Substitutions in a minibinder against a UTRA domain-containing protein

The target is a UTRA domain-containing protein from Actinomycetes.

Target sequence: MLCVVLSVRMNDSAVALLGERPLPALAPGLREMAVRGIERRDAVLTWAGSPFAAVRSAPSSDLTGWECDETSFHLERFVPVDKTTDEGVPHIPEEGQRILLSQGLALALALREQVYALTPVVPVRCIVAANETNGTFRFHQIRPGEGWNVPDLDLYQSDKVLVVDIEPPGTAARP

Starting binder: RLSFKIEFTSDGRAKNTVNDKSKVIDFKELLDIITDLYEKGEAGILGDIVLSKKAVKYAYILLKTLQ

Predicted starting complex, target first:
């Protein structure tokens, strides 16, 4: 019987960016988010005690897209990185992008216990991206036949992308 | 591209999948093997799975998360 599934997928540029360096300890703001965790509202998941704004009413359709929009935030809001501005456009050097992507991975892994604590338990996908202007983190409930990210991650040309799937024990994992 | 998945069986074994190749092994034995490779900074082989240094790193991270 298979009880727990945890997976990480990365495009080539994410693998190259992260290199062989160890995973960092979570920045304090991100750790606070992970401890506060995930809240279920009807058919959707959101951040518990959201620091960003009052949660909008969930739509009757495209729950995956709604969750991705609602849970999305810029990692650099909590993770200090060097950032310069050229003609009003922010620029984050490659080392900053690496820090953001690795912090996003660490946050996704820290959410495992929160996903396991959901009632009822549902699988969750975390999507982390970094580029020259920002780092983003988002999550959504995994629903059959639905996805937010492009399935072939190497189709992302400018983004370093990784996806973490947290699939707690369920009937599908009990052969 | 790099893909990792760790699954458990009820008898304490783990199925480690790296890019489409799998190995079923006792969880503590897998953790010990991967920890040793990671601490030495070495690539390795696990059954049919060839583990680059980067693959060893992510295997270690996932196993420690699940421990």
């Amino acid at each position: 019987m298979l009880c727990v599934v945890l997976s990480v997928r990365m495009n080539d540029s994410a693998v190259a960016l992260l290199g062989e360096r160890p995973l960092p300890a979570l920045a304090p703001g991100l750790r606070e988010m992970a401890v506060r965790g995930i809240e279920r509202r009807d058919a959707v998941l959101t951040w518990a005690g959201s620091p960003f704004a009052a949660v909008r009413s969930a739509p009757s359709s495209d729950l995956t897209g709604w969750e991705c929009d609602e849970t999305s935030f810029h990692l650099e809001r909590f993770v200090p990185v060097d950032k310069t501005t050229d003609e009003g456009v922010p620029h984050i050097p490659e080392e900053g992008q690496r820090i953001l992507l690795s912090q996003g991975l660490a946050l996704a892994l820290a959410l495992r216990e929160q996903v396991y604590a959901l009632t009822p338990v549902v699988p969750v996908r975390c999507i982390v991206a970094a580029n020259e202007t920002n780092g983003t983190f988002r999550f959504h409930q995994i629903r059959p036949g639905e996805g937010w990210n492009v399935p072939d991650l190497d189709l992302y040309q400018s983004d370093k992308v990784l996806v973490v799937d947290i699939e707690p024990p369920g009937t599908a994992a009990r052969p | 591209r790099l893909s990792f998945k760790i699954e458990f069986t009820s008898d304490g074994r783990a199925k480690n999948t790296v890019n489409d190749k799998s190995k079923v092994i006792d969880f503590k034995e897998l953790l010990d093997i991967i920890t040793d490779l990671y601490e030495k900074g070495e690539a390795g082989i696990l059954g049919d799975i060839v583990l680059s240094k980067k693959a060893v790193k992510y295997a270690y991270i996932l196993l420690k998360t699940l421990q």

All structures and binding effects described here are computed predictions rather than measurements.

Round 1 makes the substitution E7W in the binder's first strand, where the glutamate lies against target V5. The variant ranks lower than the start, and no reliable bound arrangement emerges. The bulky indole may fit poorly beside the target's strand.

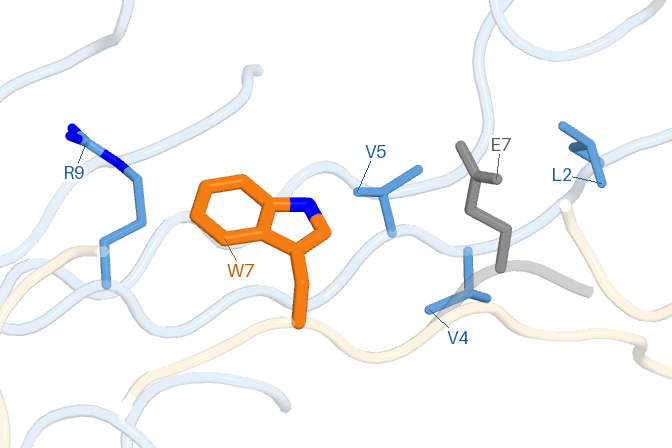
E7W on the earlier pose near target L2, V4, V5 and R9, with the old side chain gray, the new one orange and target residues blue. Throughout, dashed lines are the polar contacts of just the one model drawn; the text follows the consensus of the predictions, so the two can differ.

Round 2 tries K5S, shortening a lysine that rests on target V5 and S7. The modelled interaction gets weaker, so the start remains the running best. The binder's placement is now uncertain, perhaps because serine cannot cover the surface that lysine's long aliphatic stem does.

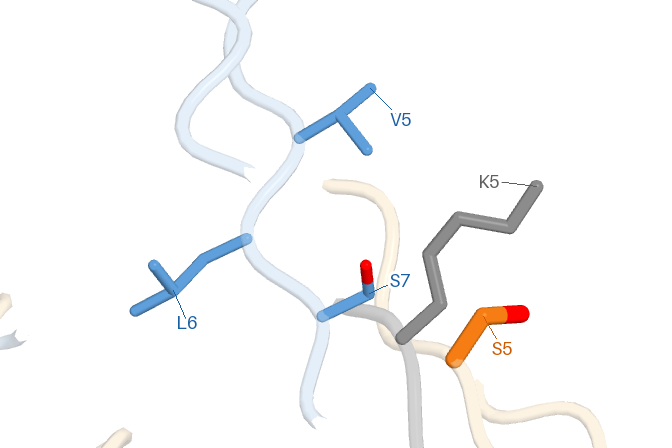
K5S on the earlier pose, beside target V5, L6 and S7.

Round 3 combines F4V/F8K in the same strand. Binder F4 makes a backbone hydrogen bond with target V8, while binder F8 pairs with the backbone of target C3 and V4 and leans on the latter. This design ranks higher and becomes the running best. The new valine keeps the bond to target V8, and the lysine keeps only the bond to target V4. These contacts do not explain the gain, and neither substitution can be credited alone.

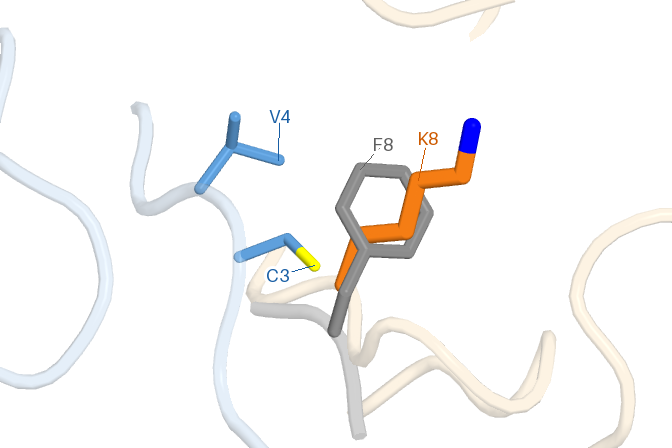
F8K with target C3 and V4.

In round 2, L2R replaces a leucine whose backbone pairs with target M10. It ranks lower than the running best. The arginine only grazes target V8 and R9, and both the M10 pairing and the bond from binder R1 to target D12 disappear. A long charged side chain probably unsettles this end of the strand, despite new contacts such as binder S3 against target R9.

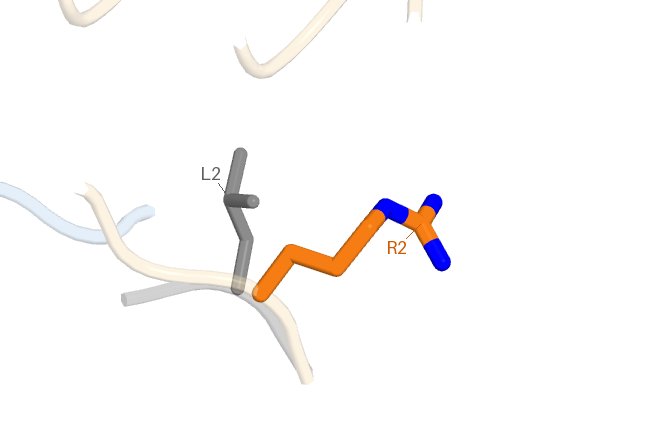
L2R, with the old binder laid onto the new pose.

Round 5 introduces E7M/L62K. Binder E7 touches target V5, and L62, in the binder's second helix, sits against target L6 and S7. The predicted interaction gets much weaker, and the model finds no convincing complex. Burying a lysine beside a target leucine is a plausible cause, although the methionine may contribute.

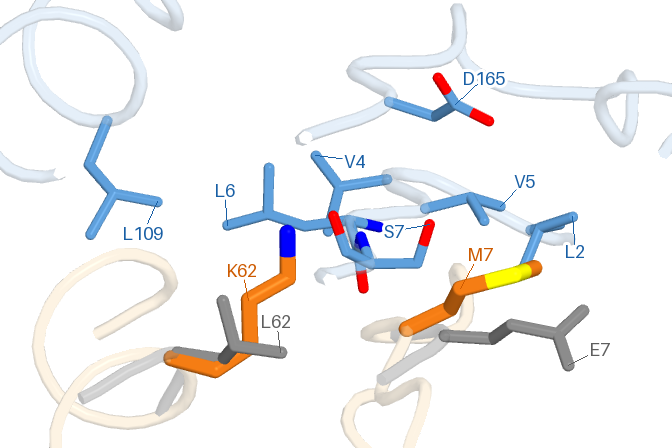
E7M/L62K on the earlier pose, with target residues including V5, L6, S7 and L109.

Round 6 tests I6G in the middle of the binder's strand, where the isoleucine is hydrogen bonded, backbone to backbone, with target L6. The design ranks far lower and cannot be placed with confidence. Glycine could form the same bond, so the likely costs are its flexibility and the loss of a branched side chain that favors a strand.

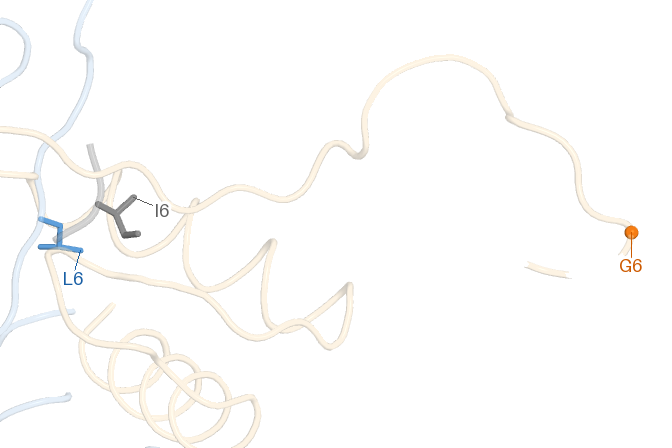
I6G on the earlier pose, next to target L6.

Round 7 moves to the binder's first helix with Y38H, at a tyrosine that just brushes target E20 and P22. The result is a weaker modelled interaction. Histidine retains a faint contact with E20, while binder R1 and L2 lose their hydrogen bonds to target D12 and M10. Other contacts appear, suggesting a shift in how the binder sits, but the local change explains little.

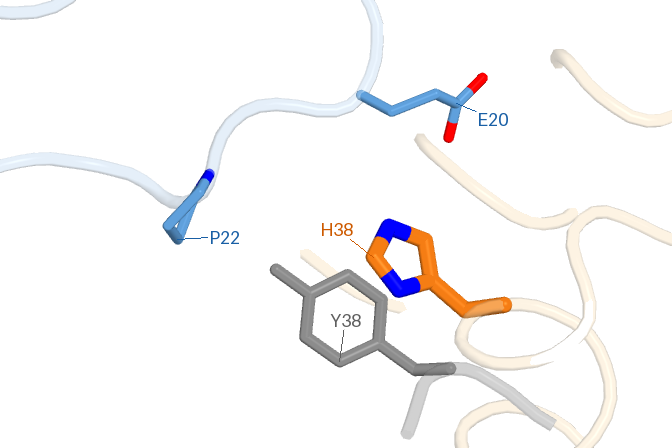
Y38H with target E20 and P22.

Round 8 applies V4E to the binder valine that pairs with the backbone of target V8. The variant ranks far lower, with no dependable binding geometry. Both phenylalanine and valine are accommodated here, so the site probably prefers a nonpolar side chain to a carboxylate.

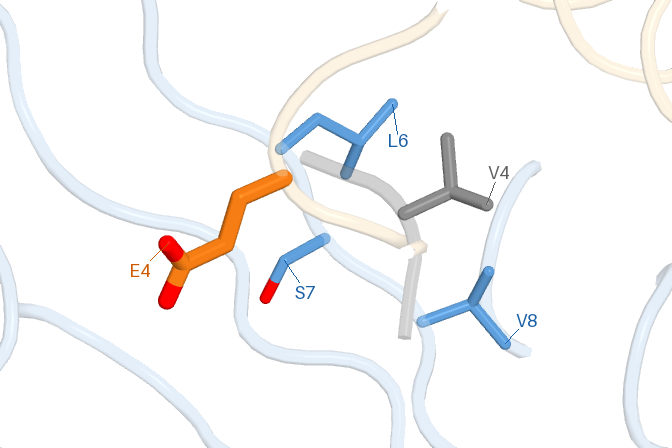
V4E on the earlier pose, alongside target L6, S7 and V8.

In round 9, L2I exchanges the leucine paired with target M10 for its isomer. The computed interaction gets much weaker, leaving the F4V/F8K design as the running best. No trustworthy complex is available to show why. Since isoleucine is also hydrophobic, shape may matter here, particularly branching close to the backbone.

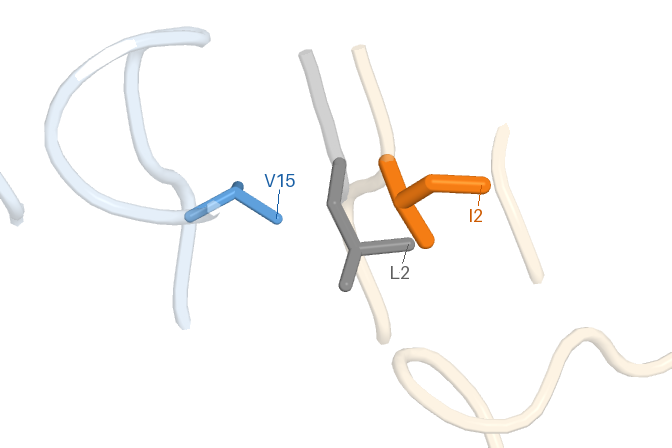
L2I on the earlier pose, near target V15.

Round 10 makes T9Y at the end of the binder's strand, where threonine touches target M1. It ranks far higher and is carried forward. The tyrosine lies against target M1, L2, R174 and P175, and its broad ring likely helps by reaching surface that threonine cannot. Elsewhere, binder K5 gains a salt bridge to target E167 and binder Y38 a hydrogen bond to the backbone of target E20, although the bonds to target D12 and M10 are lost.

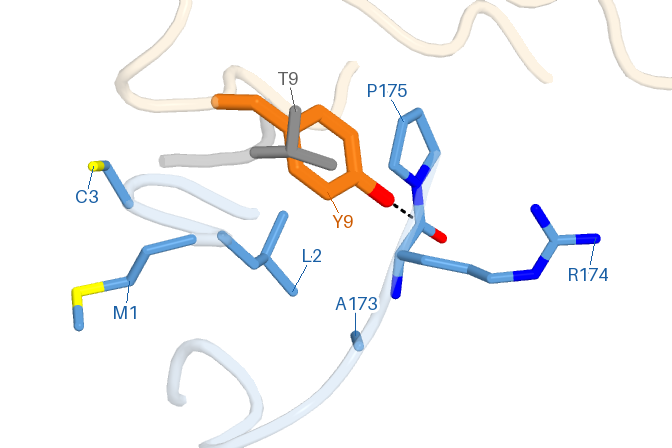
T9Y among target M1, L2, C3, A173, R174 and P175.

Round 11 tries K5I/Y58F. Binder K5 contacts target V5, S7 and E167. Y58, in the binder's second helix, rests on target V8, M10 and V15 and hydrogen bonds to the M10 backbone. The pair ranks far below the running best and yields no credible docking arrangement. Removing the lysine's charge and the tyrosine's hydroxyl eliminates polar interactions, and either loss could be responsible.

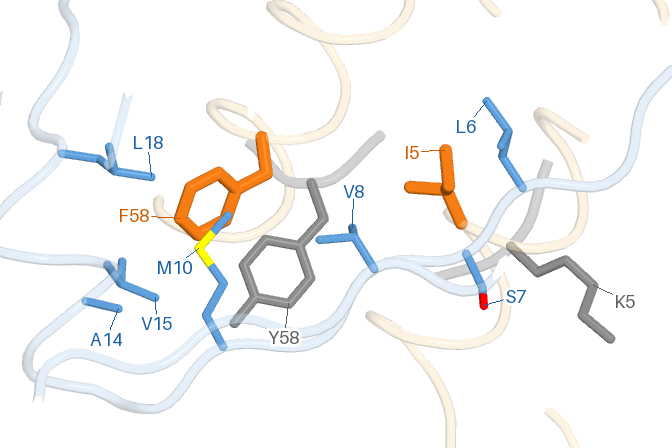
K5I/Y58F on the earlier pose, with target residues including S7, V8, M10 and V15.

Round 12 places V4R at the binder position paired with target V8. The modelled interaction becomes far weaker, and the binder's position is unresolved. With both charges now disfavored here, the likely problem is the cost of taking a charged group out of water.

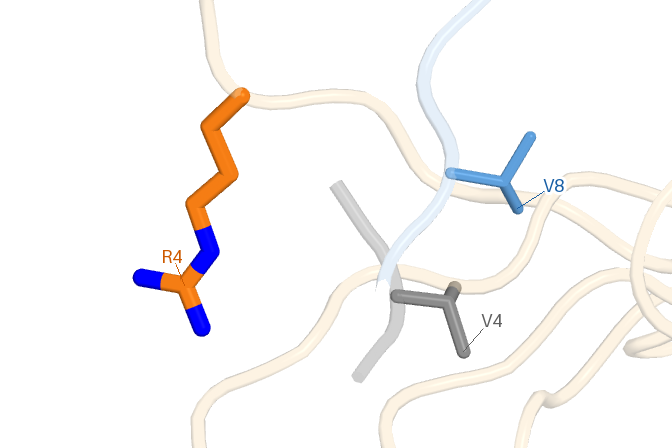
V4R on the earlier pose, beside target V8.

Round 13 combines Y9I/L66K. The binder's tyrosine touches target M1, L2, R174 and P175, and its leucine, near the end of the second helix, meets target V4, L6 and R112. This variant ranks far lower and has no well-defined bound state. Isoleucine may lack the ring's reach, and lysine would bring positive charge near nonpolar residues and an arginine, but the effects cannot be separated.

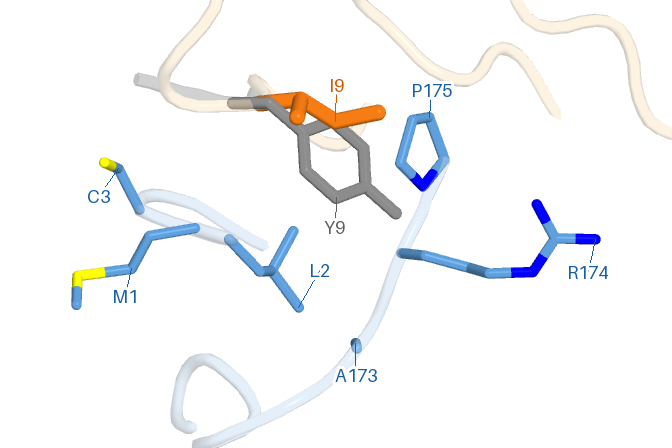
Y9I on the earlier pose, with target residues including M1, L2, R174 and P175.

In round 14, L66W alone changes the leucine that meets target V4, L6 and R112. A much weaker interaction is predicted, without a reliable placement. Tryptophan is largely nonpolar, which suggests that limited room is the difficulty.

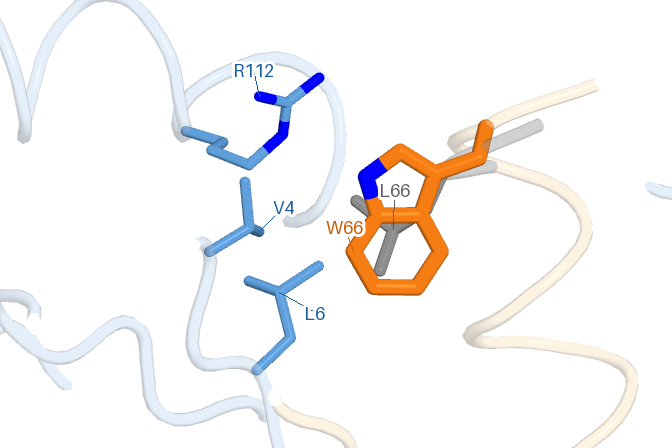
L66W with target V4, L6 and R112.

Round 15 tests K8R/S10E. In the running best, binder K8 pairs with the backbone of target C3 and V4 and rests against the latter, while binder S10, in the following loop, hydrogen bonds to the backbone of target M1. The design ranks far lower. Backbone pairing survives at both positions, but arginine loses the packing against target V4, and glutamate touches target M1 without the serine's side-chain hydrogen bond. Binder L66 also leaves target R112. These losses may add up, though they seem modest for so large a drop.

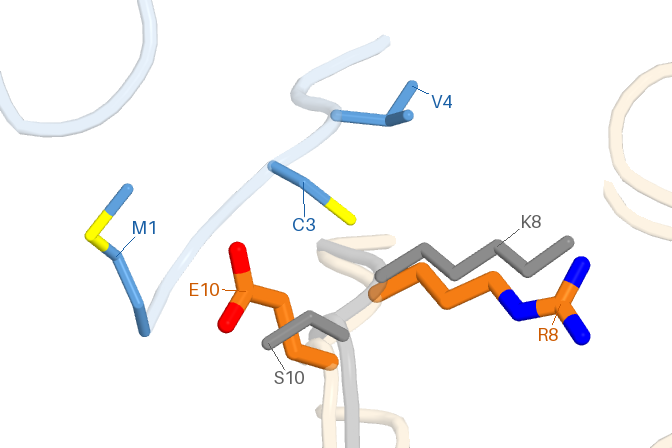
K8R/S10E with target M1, C3 and V4.

Round 16 makes L62V/L66M in the second helix. Binder L62 covers target L6, S7 and V8, and binder L66 contacts target V4, L6 and R112. The modelled interaction gets much weaker. Valine reaches only target L6, methionine misses target R112, and binder Y58 loses contact with target V8. Together the substitutions appear to loosen the helix's fit, even though both are hydrophobic.

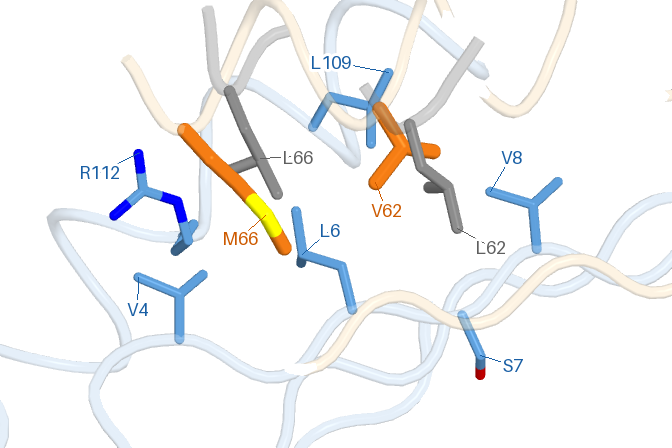
L62V/L66M with target V4, L6, S7, V8, L109 and R112.

Round 17 introduces R1M at the binder's amino terminus, where arginine forms a salt bridge with target D152. The variant ranks far higher and becomes the running best. The methionine nestles against target D152 and L153, and its backbone hydrogen bonds to target D12 and D154. Binder L2 regains its pairing with target M10 and touches target V15. Better seating of this end of the strand probably outweighs the lost salt bridges, both here and between binder K5 and target E167.

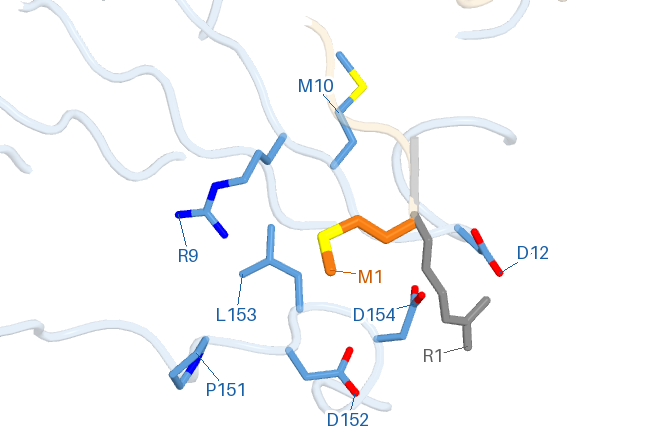
R1M, with the old binder laid onto the new pose, near target residues including D12, D152, L153 and D154.

The best design overall carries R1M/F4V/F8K/T9Y and ranks far higher than the start.

Final binder: MLSVKIEKYSDGRAKNTVNDKSKVIDFKELLDIITDLYEKGEAGILGDIVLSKKAVKYAYILLKTLQ

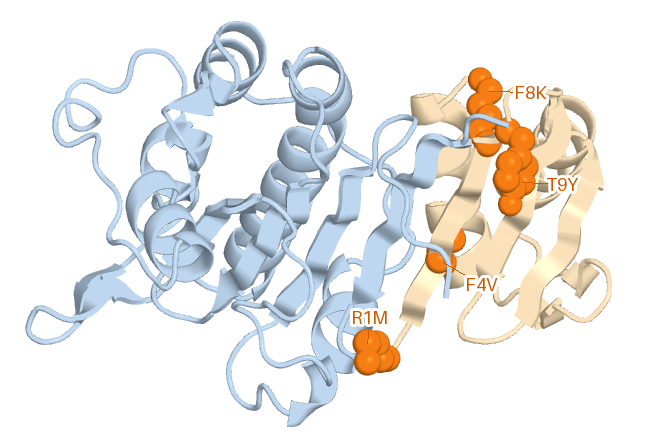
The whole final complex, with the target pale blue, the binder pale orange and side chains that differ from the start as orange spheres.

The predictions favor a binder whose first strand pairs along the target's, with binder positions 2, 4, 6 and 8 bonding to the backbone of target M10, V8, L6 and V4, respectively. Side chains still matter along this seam: leucine is preferred at binder position 2, a nonpolar residue such as valine at 4, and isoleucine over glycine at 6. The largest gains come at the ends, from methionine at binder position 1 against target D152 and L153, and tyrosine at 9, which in the final complex lies against target M1 and C3. Binder K5 and E7 are worth keeping beside target V5, whereas lysine at 8 is supported only together with valine at 4.

The binder's second helix supplies the other main surface, with Y58 against target V8 and M10, and L62 and L66 against target L6. The predictions favor keeping these residues, though only position 66 is tested alone. They argue against charge at binder position 4, arginine or isoleucine at 2, serine at 5, glycine at 6, and tryptophan at 7 or 66.